# Nanobody mutations against a DUF4258 protein

The target was a DUF4258 domain-containing protein from the Patescibacteria group.

Target sequence: MIIVERKPEKILWTEHSKRKMRYYRLSEGKVLRVLRRPDRKEEGIAPKTIAVMQKSGTKKRPTEIWMMYQIKNEKLRKVIIISAWRYPGISPIGEKLPIPIDILEELSDLIN

Starting nanobody, numbered sequentially: QVQLVESGGGVVQPGRSLRLSCAASGFIFSLGTMGWYRQAPGKQRELVASILIYYGDTNYADSVKGRFTISRDNSKNTMYLQMNSLKPEDTAVYYCAKINRRGSGDIYIYWGQGTQVTVSS

Co-folded model of the target and the binder:
Amino acid sequence: MIIVERKPEKILWTEHSKRKMRYYRLSEGKVLRVLRRPDRKEEGIAPKTIAVMQKSGTKKRPTEIWMMYQIKNEKLRKVIIISAWRYPGISPIGEKLPIPIDILEELSDLIN
Amino acid sequence: QVQLVESGGGVVQPGRSLRLSCAASGFIFSLGTMGWYRQAPGKQRELVASILIYYGDTNYADSVKGRFTISRDNSKNTMYLQMNSLKPEDTAVYYCAKINRRGSGDIYIYWGQGTQVTVSS
């Protein structure tokens, strides 16, 4: 009997991402939902990173939930969660990512 | 290791211009917050100008607004300070800085070695 199954995702959470998730009140489940079912996908701001977003909030108070990740090993589906945040509004397409300054500064210290 | 190397200082007459450069390494330059500080003899080090490199947003001390311009070239990992209409009160050691904010609001700064600017007749 041959069983073909998808290999599970292996999720690695950086200390930076854990701190931001606590600050923005983002559960692991919510961040993974954004990773798996994004409304928008952009090139990340750090080398070899990808940024994705889901729409959140209400029509009256729209928000976005963003996360940024790196694929460590495509065959093993190993993913490193680099950062996550909430943006209060609707970010325009074609402009720079709506990244909080503290995230920008902390990520500037990462060397790949 | 963050490294910041200033250049372009010198002695000039009032009303003249100088351009300072800061070559940076040891961090992702395009994501940094950087600035120029200066310190005159017997005075506290003060912020002259800052730039949030990713967005290009700048901020200036009131004493230099309209005379000094901070800029960057991401391809060279270099920040600049164009100093026009120099005055004797601009005389100081100028320092390149990489500015980091902690989540608590604390600021941590990496400093260059400094370059002397002297404006005198």
């Amino acid at each position: 009997m041959i069983i073909v199954e998808r290999k599970p995702e292996k999720i690695l959470w950086t200390e930076h991402s854990k701190r931001k998730m606590r600050y923005y009140r983002l559960s692991e489940g919510k961040v993974l939902r954004v990773l798996r079912r994004p409304d928008r996908k952009e090139e990340g701001i750090a080398p070899k990173t990808i940024a994705v977003m889901q729409k959140s909030g209400t029509k009256k108070r729209p928000t976005e939930i963003w996360m940024m990740y790196q694929i460590k090993n495509e065959k093993l589906r190993k993913v490193i969660i680099i950062s996550a945040w909430r943006y209060p509004g609707i970010s325009p397409i074609g402009e720079k990512l709506p990244i909080p300054i503290d995230i920008l500064e902390e990520l500037s210290d990462l060397i790949n | 290791q963050v490294q910041l190397v200033e250049s372009g200082g010198g002695v000039v007459q009032p009303g003249r211009s100088l351009r300072l450069s800061c070559a940076a390494s040891g961090f992702i330059f395009s994501l940094g917050t950087m600035g120029w500080y200066r310190q005159a003899p017997g005075k506290q080090r003060e912020l002259v100008a800052s730039i949030l490199i990713y967005y290009g947003d700048t901020n200036y001390a009131d004493s230099v607004k309209g005379r000094f311009t901070i800029s960057r070239d991401n391809s060279k990992n270099t920040m600049y300070l164009q100093m026009n209409s120099l005055k004797p009160e601009d005389t100081a050691v100028y320092y390149c800085a990489k500015i980091n904010r902690r989540g608590s609001g604390d600021i941590y700064i990496y400093w260059g070695q400094g370059t002397q600017v002297t404006v005198s007749s």

All structures and outcomes here were computed, not measured.

## Round 1: Leu31Ile and Ile109Thr

Binder Leu31, in CDR1, lay against target Ile45, Leu107 and Ser108, while CDR3 Ile109 made no lasting contact. With Leu31Ile and Ile109Thr, the binder was predicted to grip better, and it became the parent sequence.

Ile31 also reached target Leu104, and CDR3 gained contacts with target Asp102, Glu106 and Asp109. Isoleucine's branching may have suited the hydrophobic patch, though neither mutation was tested alone.

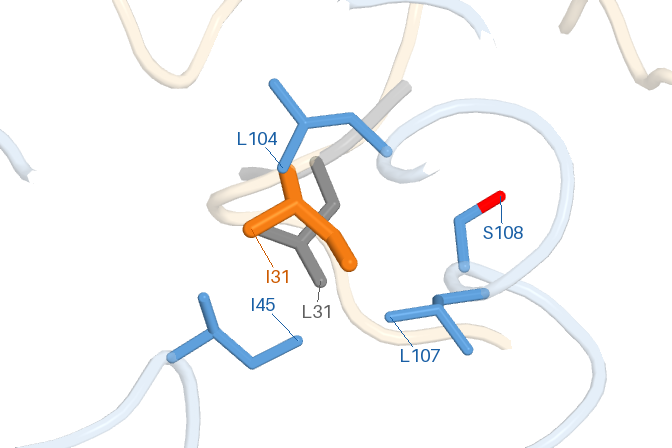
Leu31Ile (old side chain gray, new orange) with target Ile45, Leu104, Leu107 and Ser108 (blue). Throughout, dashed lines are the polar contacts of just the one model drawn; the text follows the consensus of the predictions, so the two can differ.

## Round 2: Ile31Leu and Gly103Pro

Binder Ile31 sat on that patch, and CDR3 Gly103 grazed target Arg19 and Glu106. Against the parent sequence, the Ile31Leu/Gly103Pro variant was predicted to bind more weakly and was dropped.

Pro103 leaned on target Arg19, but Leu31 no longer reached target Leu104, a plausible cause of the decline.

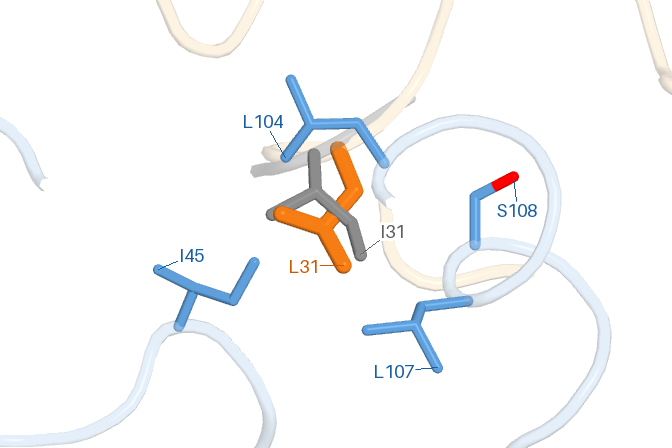
Ile31Leu with target Ile45, Leu104, Leu107 and Ser108.

## Round 3: Thr33Ser and Ile107Thr

CDR1 Thr33 hydrogen-bonded to target Glu105, which CDR3 Ile107 only brushed. The Thr33Ser/Ile107Thr variant's predicted affinity increased, making it the parent sequence.

Both new residues kept the old contacts, and binder Ile28 regained packing against target Ser108. These small shifts did not clearly explain the gain.

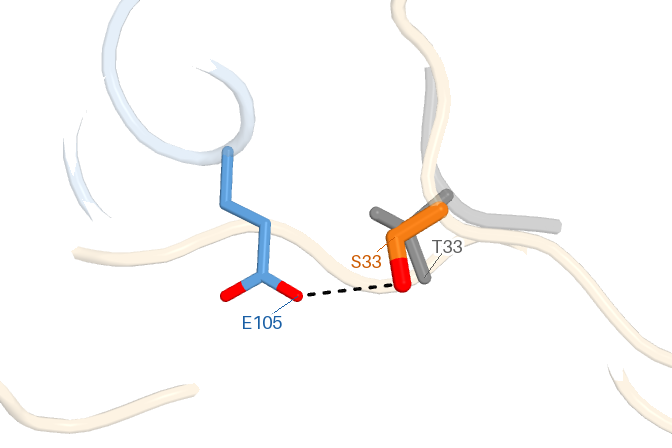
Thr33Ser with target Glu105.

## Round 4: Ile31Leu and Ser33Tyr

Binder Ile31 covered the hydrophobic patch, and Ser33 bonded to target Glu105. With Ile31Leu and Ser33Tyr, the modelled grip was far worse, and the parent sequence stayed.

No reliable binding pose emerged. Tyrosine may have been too large for serine's place against the target helix.

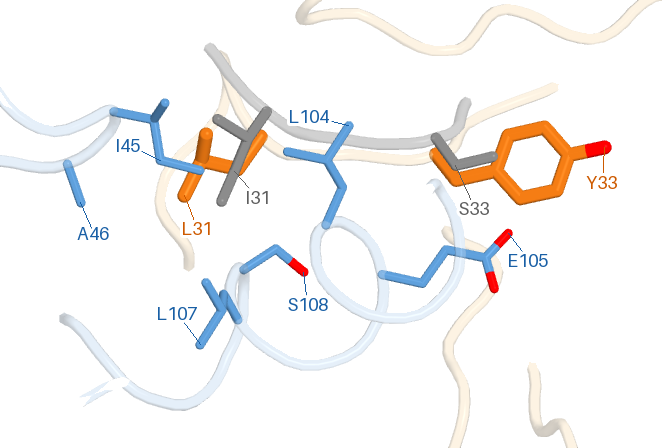
Ile31Leu and Ser33Tyr with target Ile45, Leu104 and Glu105.

## Round 5: Ile28Leu and Tyr55Trp

CDR1 Ile28 touched target Ser108 and Ile111, bonding backbone to backbone with the serine. CDR2 Tyr55 rested on target Lys96 and Leu104 and hydrogen-bonded to the backbone of Leu97 and Ile99. Compared with the parent sequence, the Ile28Leu/Tyr55Trp variant was predicted to bind more weakly and was set aside.

Leu28 added target Ile45 and Ala46. Trp55 kept the packing but lost the hydrogen bonds, suggesting that the tyrosine hydroxyl mattered.

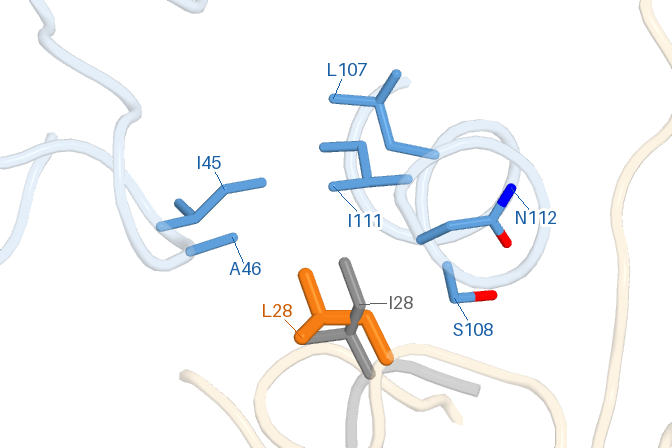
Ile28Leu with target Ile45, Ala46, Ser108 and Ile111.

## Round 6: Ile31Leu and Ser33Thr

These mutations restored the binder's starting residues at the hydrophobic patch and beside target Glu105. The variant's computed affinity decreased, so it was not kept.

Thr33 held the bond to target Glu105, whereas Leu31 again missed target Leu104. That recurring loss pointed to a preference for isoleucine.

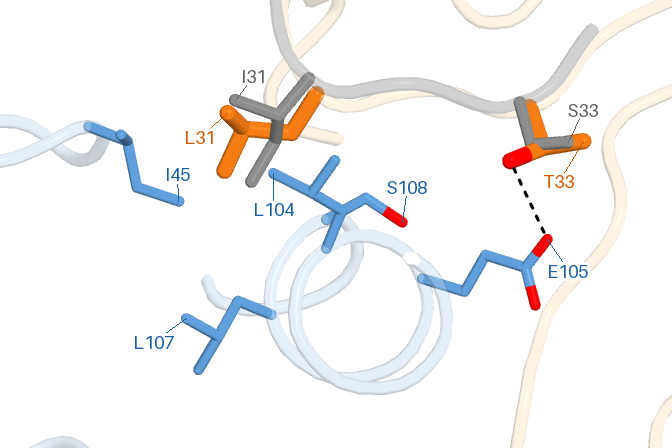
Ile31Leu and Ser33Thr with target Ile45, Leu104 and Glu105.

## Round 7: Phe27Asn and Tyr110Trp

CDR1 Phe27 skimmed target Ser108, Asp109 and Asn112, and CDR3 Tyr110 hydrogen-bonded to that aspartate. With Phe27Asn and Tyr110Trp, the binder was predicted to grip far worse and was discarded.

Its placement was uncertain. Losing the phenyl ring may have unsettled CDR1, and tryptophan lacked tyrosine's hydroxyl.

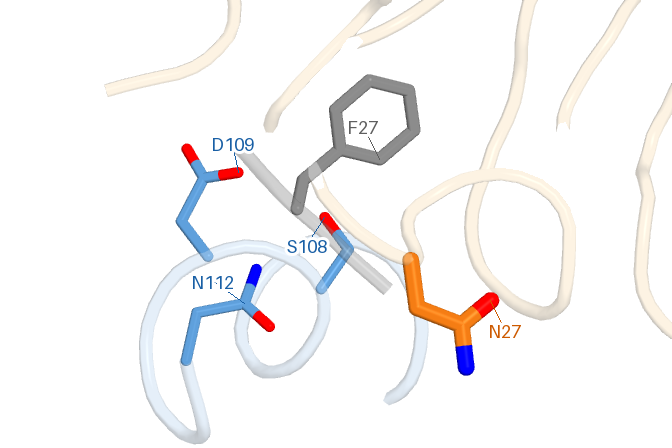
Phe27Asn, overlaid on the parent pose, with target Ser108, Asp109 and Asn112.

## Round 8: Ile31Leu and Ser33Val

Binder Ile31 reached target Leu104, and Ser33 bonded to target Glu105. Relative to the parent sequence, the Ile31Leu/Ser33Val variant was predicted to bind far more weakly and was dropped.

It had no dependable pose. Round 6 differed only in having threonine, similar in shape to valine, at position 33 and suffered less, so the hydroxyl probably mattered.

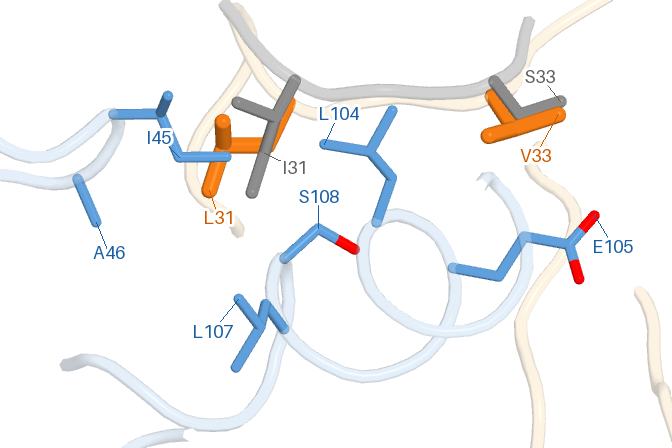
Ile31Leu and Ser33Val with target Ile45, Leu104 and Glu105.

## Round 9: Ile31Trp and Asn100Tyr

Binder Ile31 occupied the hydrophobic patch, and CDR3 Asn100 touched and hydrogen-bonded to target Asp109. The Ile31Trp/Asn100Tyr variant's predicted affinity fell sharply, leaving the parent sequence unchanged.

New contacts could not be assigned. Either large ring could have crowded the target helix.

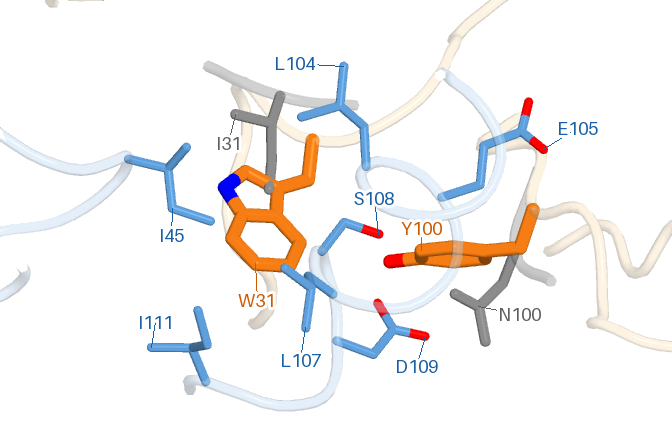
Ile31Trp and Asn100Tyr, overlaid on the parent pose, with target Ile45, Leu104 and Asp109.

## Round 10: Tyr54Arg and Arg102Lys

CDR2 Tyr54 nestled among target Lys96, Leu97, Ile99 and Leu104, bonding to the Leu97 backbone. CDR3 Arg102 hardly reached target Glu106. With Tyr54Arg and Arg102Lys, the computed grip was far worse, and neither was kept.

No trustworthy pose was found. Arginine may have fitted poorly because it replaced an aromatic ring with positive charge near target Lys96.

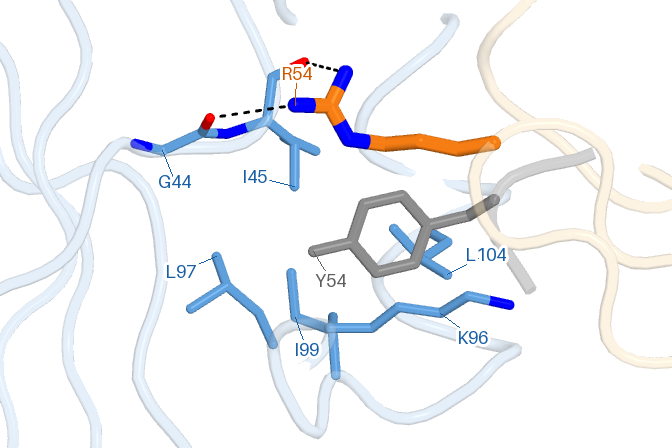
Tyr54Arg with target Lys96, Leu97, Ile99 and Leu104.

## Round 11: Ile28Leu and Asn100Leu

Binder Ile28 met target Ser108 and Ile111, while binder Asn100 bonded to target Asp109. Against the parent sequence, the Ile28Leu/Asn100Leu variant was predicted to bind much more weakly and was rejected.

The complex was unresolved. Leu28 had allowed a defined pose in round 5, so suspicion fell on Leu100, whose side chain could not hydrogen-bond to the aspartate.

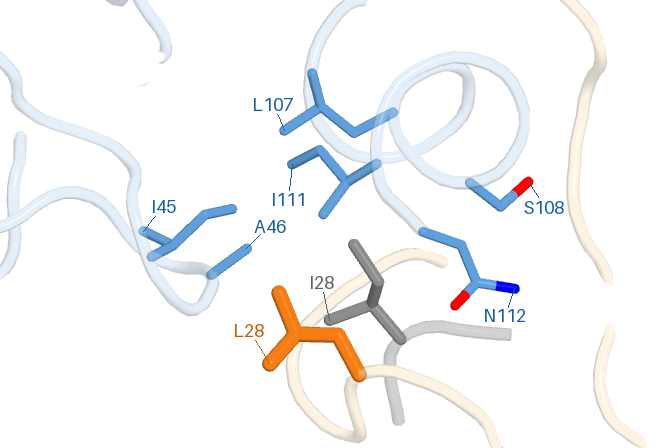
Ile28Leu with target Ile45, Ala46, Ser108 and Ile111.

## Round 12: Gly26Pro and Ile31Asp

The backbone of CDR1 Gly26 bonded to target Asn112, and binder Ile31 lay on the hydrophobic patch. The Gly26Pro/Ile31Asp variant's modelled affinity dropped steeply, and the parent sequence stood.

The binder could not be placed reliably. Burying a charge was probably costly, and proline may have distorted the loop.

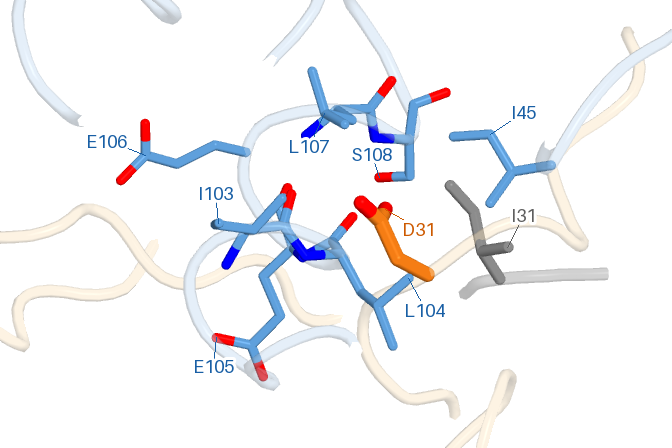
Ile31Asp, overlaid on the parent pose, with target Ile45, Leu104 and Leu107.

## Round 13: Ile31Tyr and Gly103Gln

Binder Ile31 touched target Ile45, Leu104, Leu107 and Ser108, and binder Gly103 brushed target Arg19 and Glu106. With Ile31Tyr and Gly103Gln, the binder was predicted to grip far worse and was dropped.

Tyr31 bonded to the target Ile45 backbone but lost Leu107. Gln103 met target Tyr23, while binder Arg101 lost target Asp102 and Glu106. The larger side chains may have displaced useful packing.

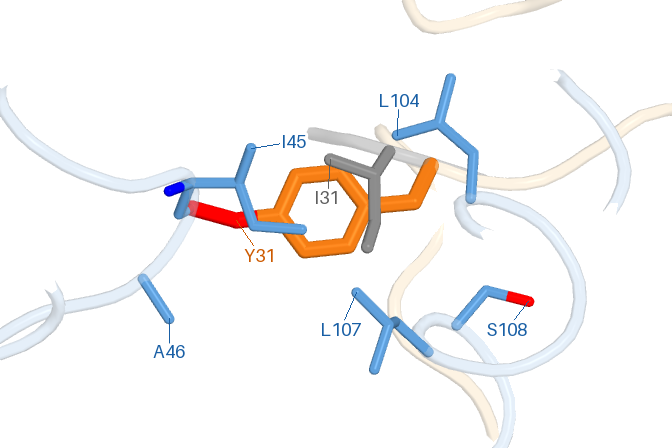
Ile31Tyr with target Ile45, Leu104, Leu107 and Ser108.

## Round 14: Phe27His and Tyr54Leu

Binder Phe27 lightly touched target Ser108, Asp109 and Asn112, while binder Tyr54 held the target loop around Leu97. Compared with the parent sequence, the Phe27His/Tyr54Leu variant was predicted to bind far more weakly and was discarded.

No convincing pose resulted. Leucine, like arginine earlier, lacked tyrosine's ring and hydroxyl, though His27 could also have contributed.

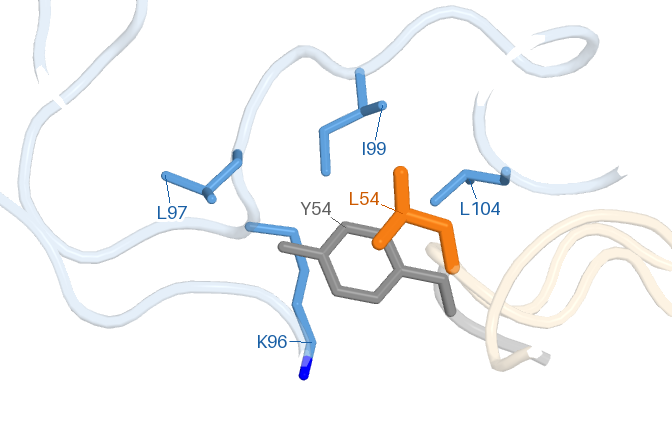
Tyr54Leu, overlaid on the parent pose, with target Lys96, Leu97, Ile99 and Leu104.

## Round 15: Gly32Ala and Asn100Ser

CDR1 Gly32 had no consistent contact, and CDR3 Asn100 bonded to target Asp109. The Gly32Ala/Asn100Ser variant's predicted affinity increased, and it became the parent sequence.

Ala32 just reached target Ser108. Ser100 kept the bond to target Asp109, and binder Tyr108 added another. Serine may have made room for that tyrosine, or alanine may have steadied CDR1.

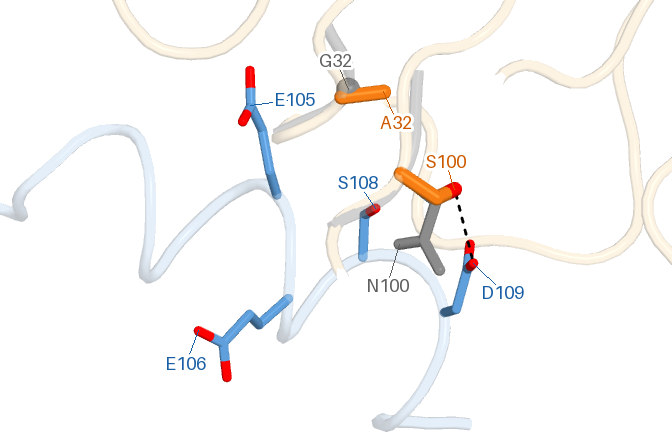
Asn100Ser and Gly32Ala with target Glu105, Glu106, Ser108 and Asp109.

## Round 16: Gly103Asn and Tyr108Phe

In CDR3, the Gly103 backbone now bonded to target Arg19, and Tyr108 to target Asp109. With Gly103Asn and Tyr108Phe, the predicted grip was about the same, so the parent sequence stayed.

Asn103 preserved the backbone bond, while Phe108 only grazed the aspartate. The hydroxyl seemed dispensable, unless a new contact between binder Tyr54 and target Ile45 compensated.

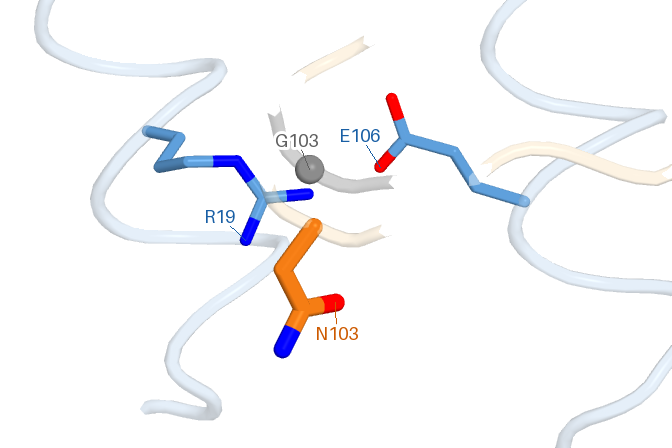
Gly103Asn with target Arg19 and Glu106.

## Round 17: Ile28Leu and Ile31Tyr

Binder Ile28 touched target Ile111 and bonded to the Ser108 backbone, while binder Ile31 filled the hydrophobic patch. Against the parent sequence, the Ile28Leu/Ile31Tyr variant was predicted to bind far more weakly and was not kept.

Leu28 retained the backbone bond but lost target Ile111. Tyr31 bonded to the backbone of target Ile45 and Ala46, yet again missed Leu107. Extra hydrogen bonds apparently could not replace a close hydrophobic fit.

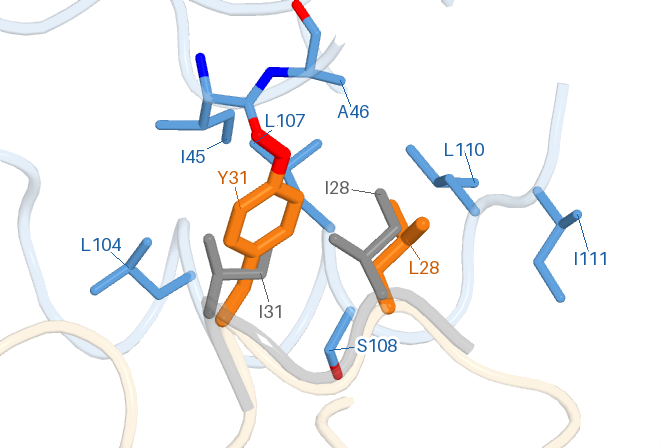
Ile31Tyr and Ile28Leu with target Ile45, Ala46, Leu107 and Ile111.

## What the predictions favored

The best design came from round 15 and was predicted to bind far better than the start. It carried Leu31Ile, Gly32Ala, Thr33Ser, Asn100Ser, Ile107Thr and Ile109Thr.

Final sequence: QVQLVESGGGVVQPGRSLRLSCAASGFIFSIASMGWYRQAPGKQRELVASILIYYGDTNYADSVKGRFTISRDNSKNTMYLQMNSLKPEDTAVYYCAKISRRGSGDTYTYWGQGTQVTVSS

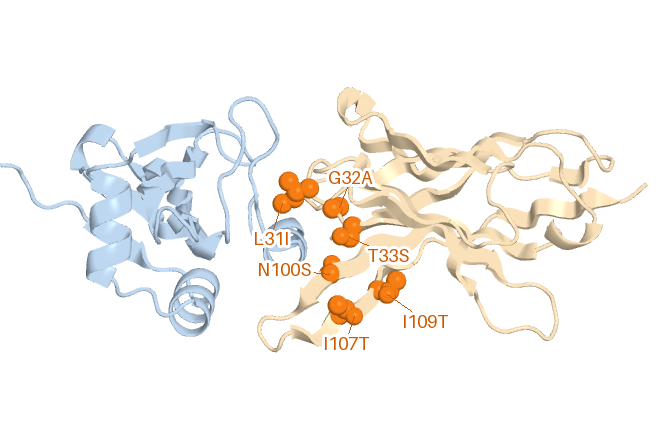
The final complex, with the target pale blue, the binder pale orange and changed side chains as orange spheres.

Because mutations came in pairs, individual preferences remained inferences. The predictions favored isoleucine at binder position 31, against target Ile45, Leu104 and Leu107, and tyrosines at binder positions 54 and 55, combining packing with hydrogen bonds to the target loop's backbone. Binder Ile28 and Leu52 added hydrophobic contact with target Ile111 and Ile101, respectively.

Along the acidic helix, the predictions favored small hydrogen-bond donors: binder Ser33 for target Glu105 and binder Ser100 for target Asp109, backed by salt bridges from the unmutated binder Arg101 and Lys98. They argued against aromatic or acidic residues at binder position 31, bulky or nonpolar ones at 33 and 100, and replacing binder Phe27, Tyr54 or Tyr55.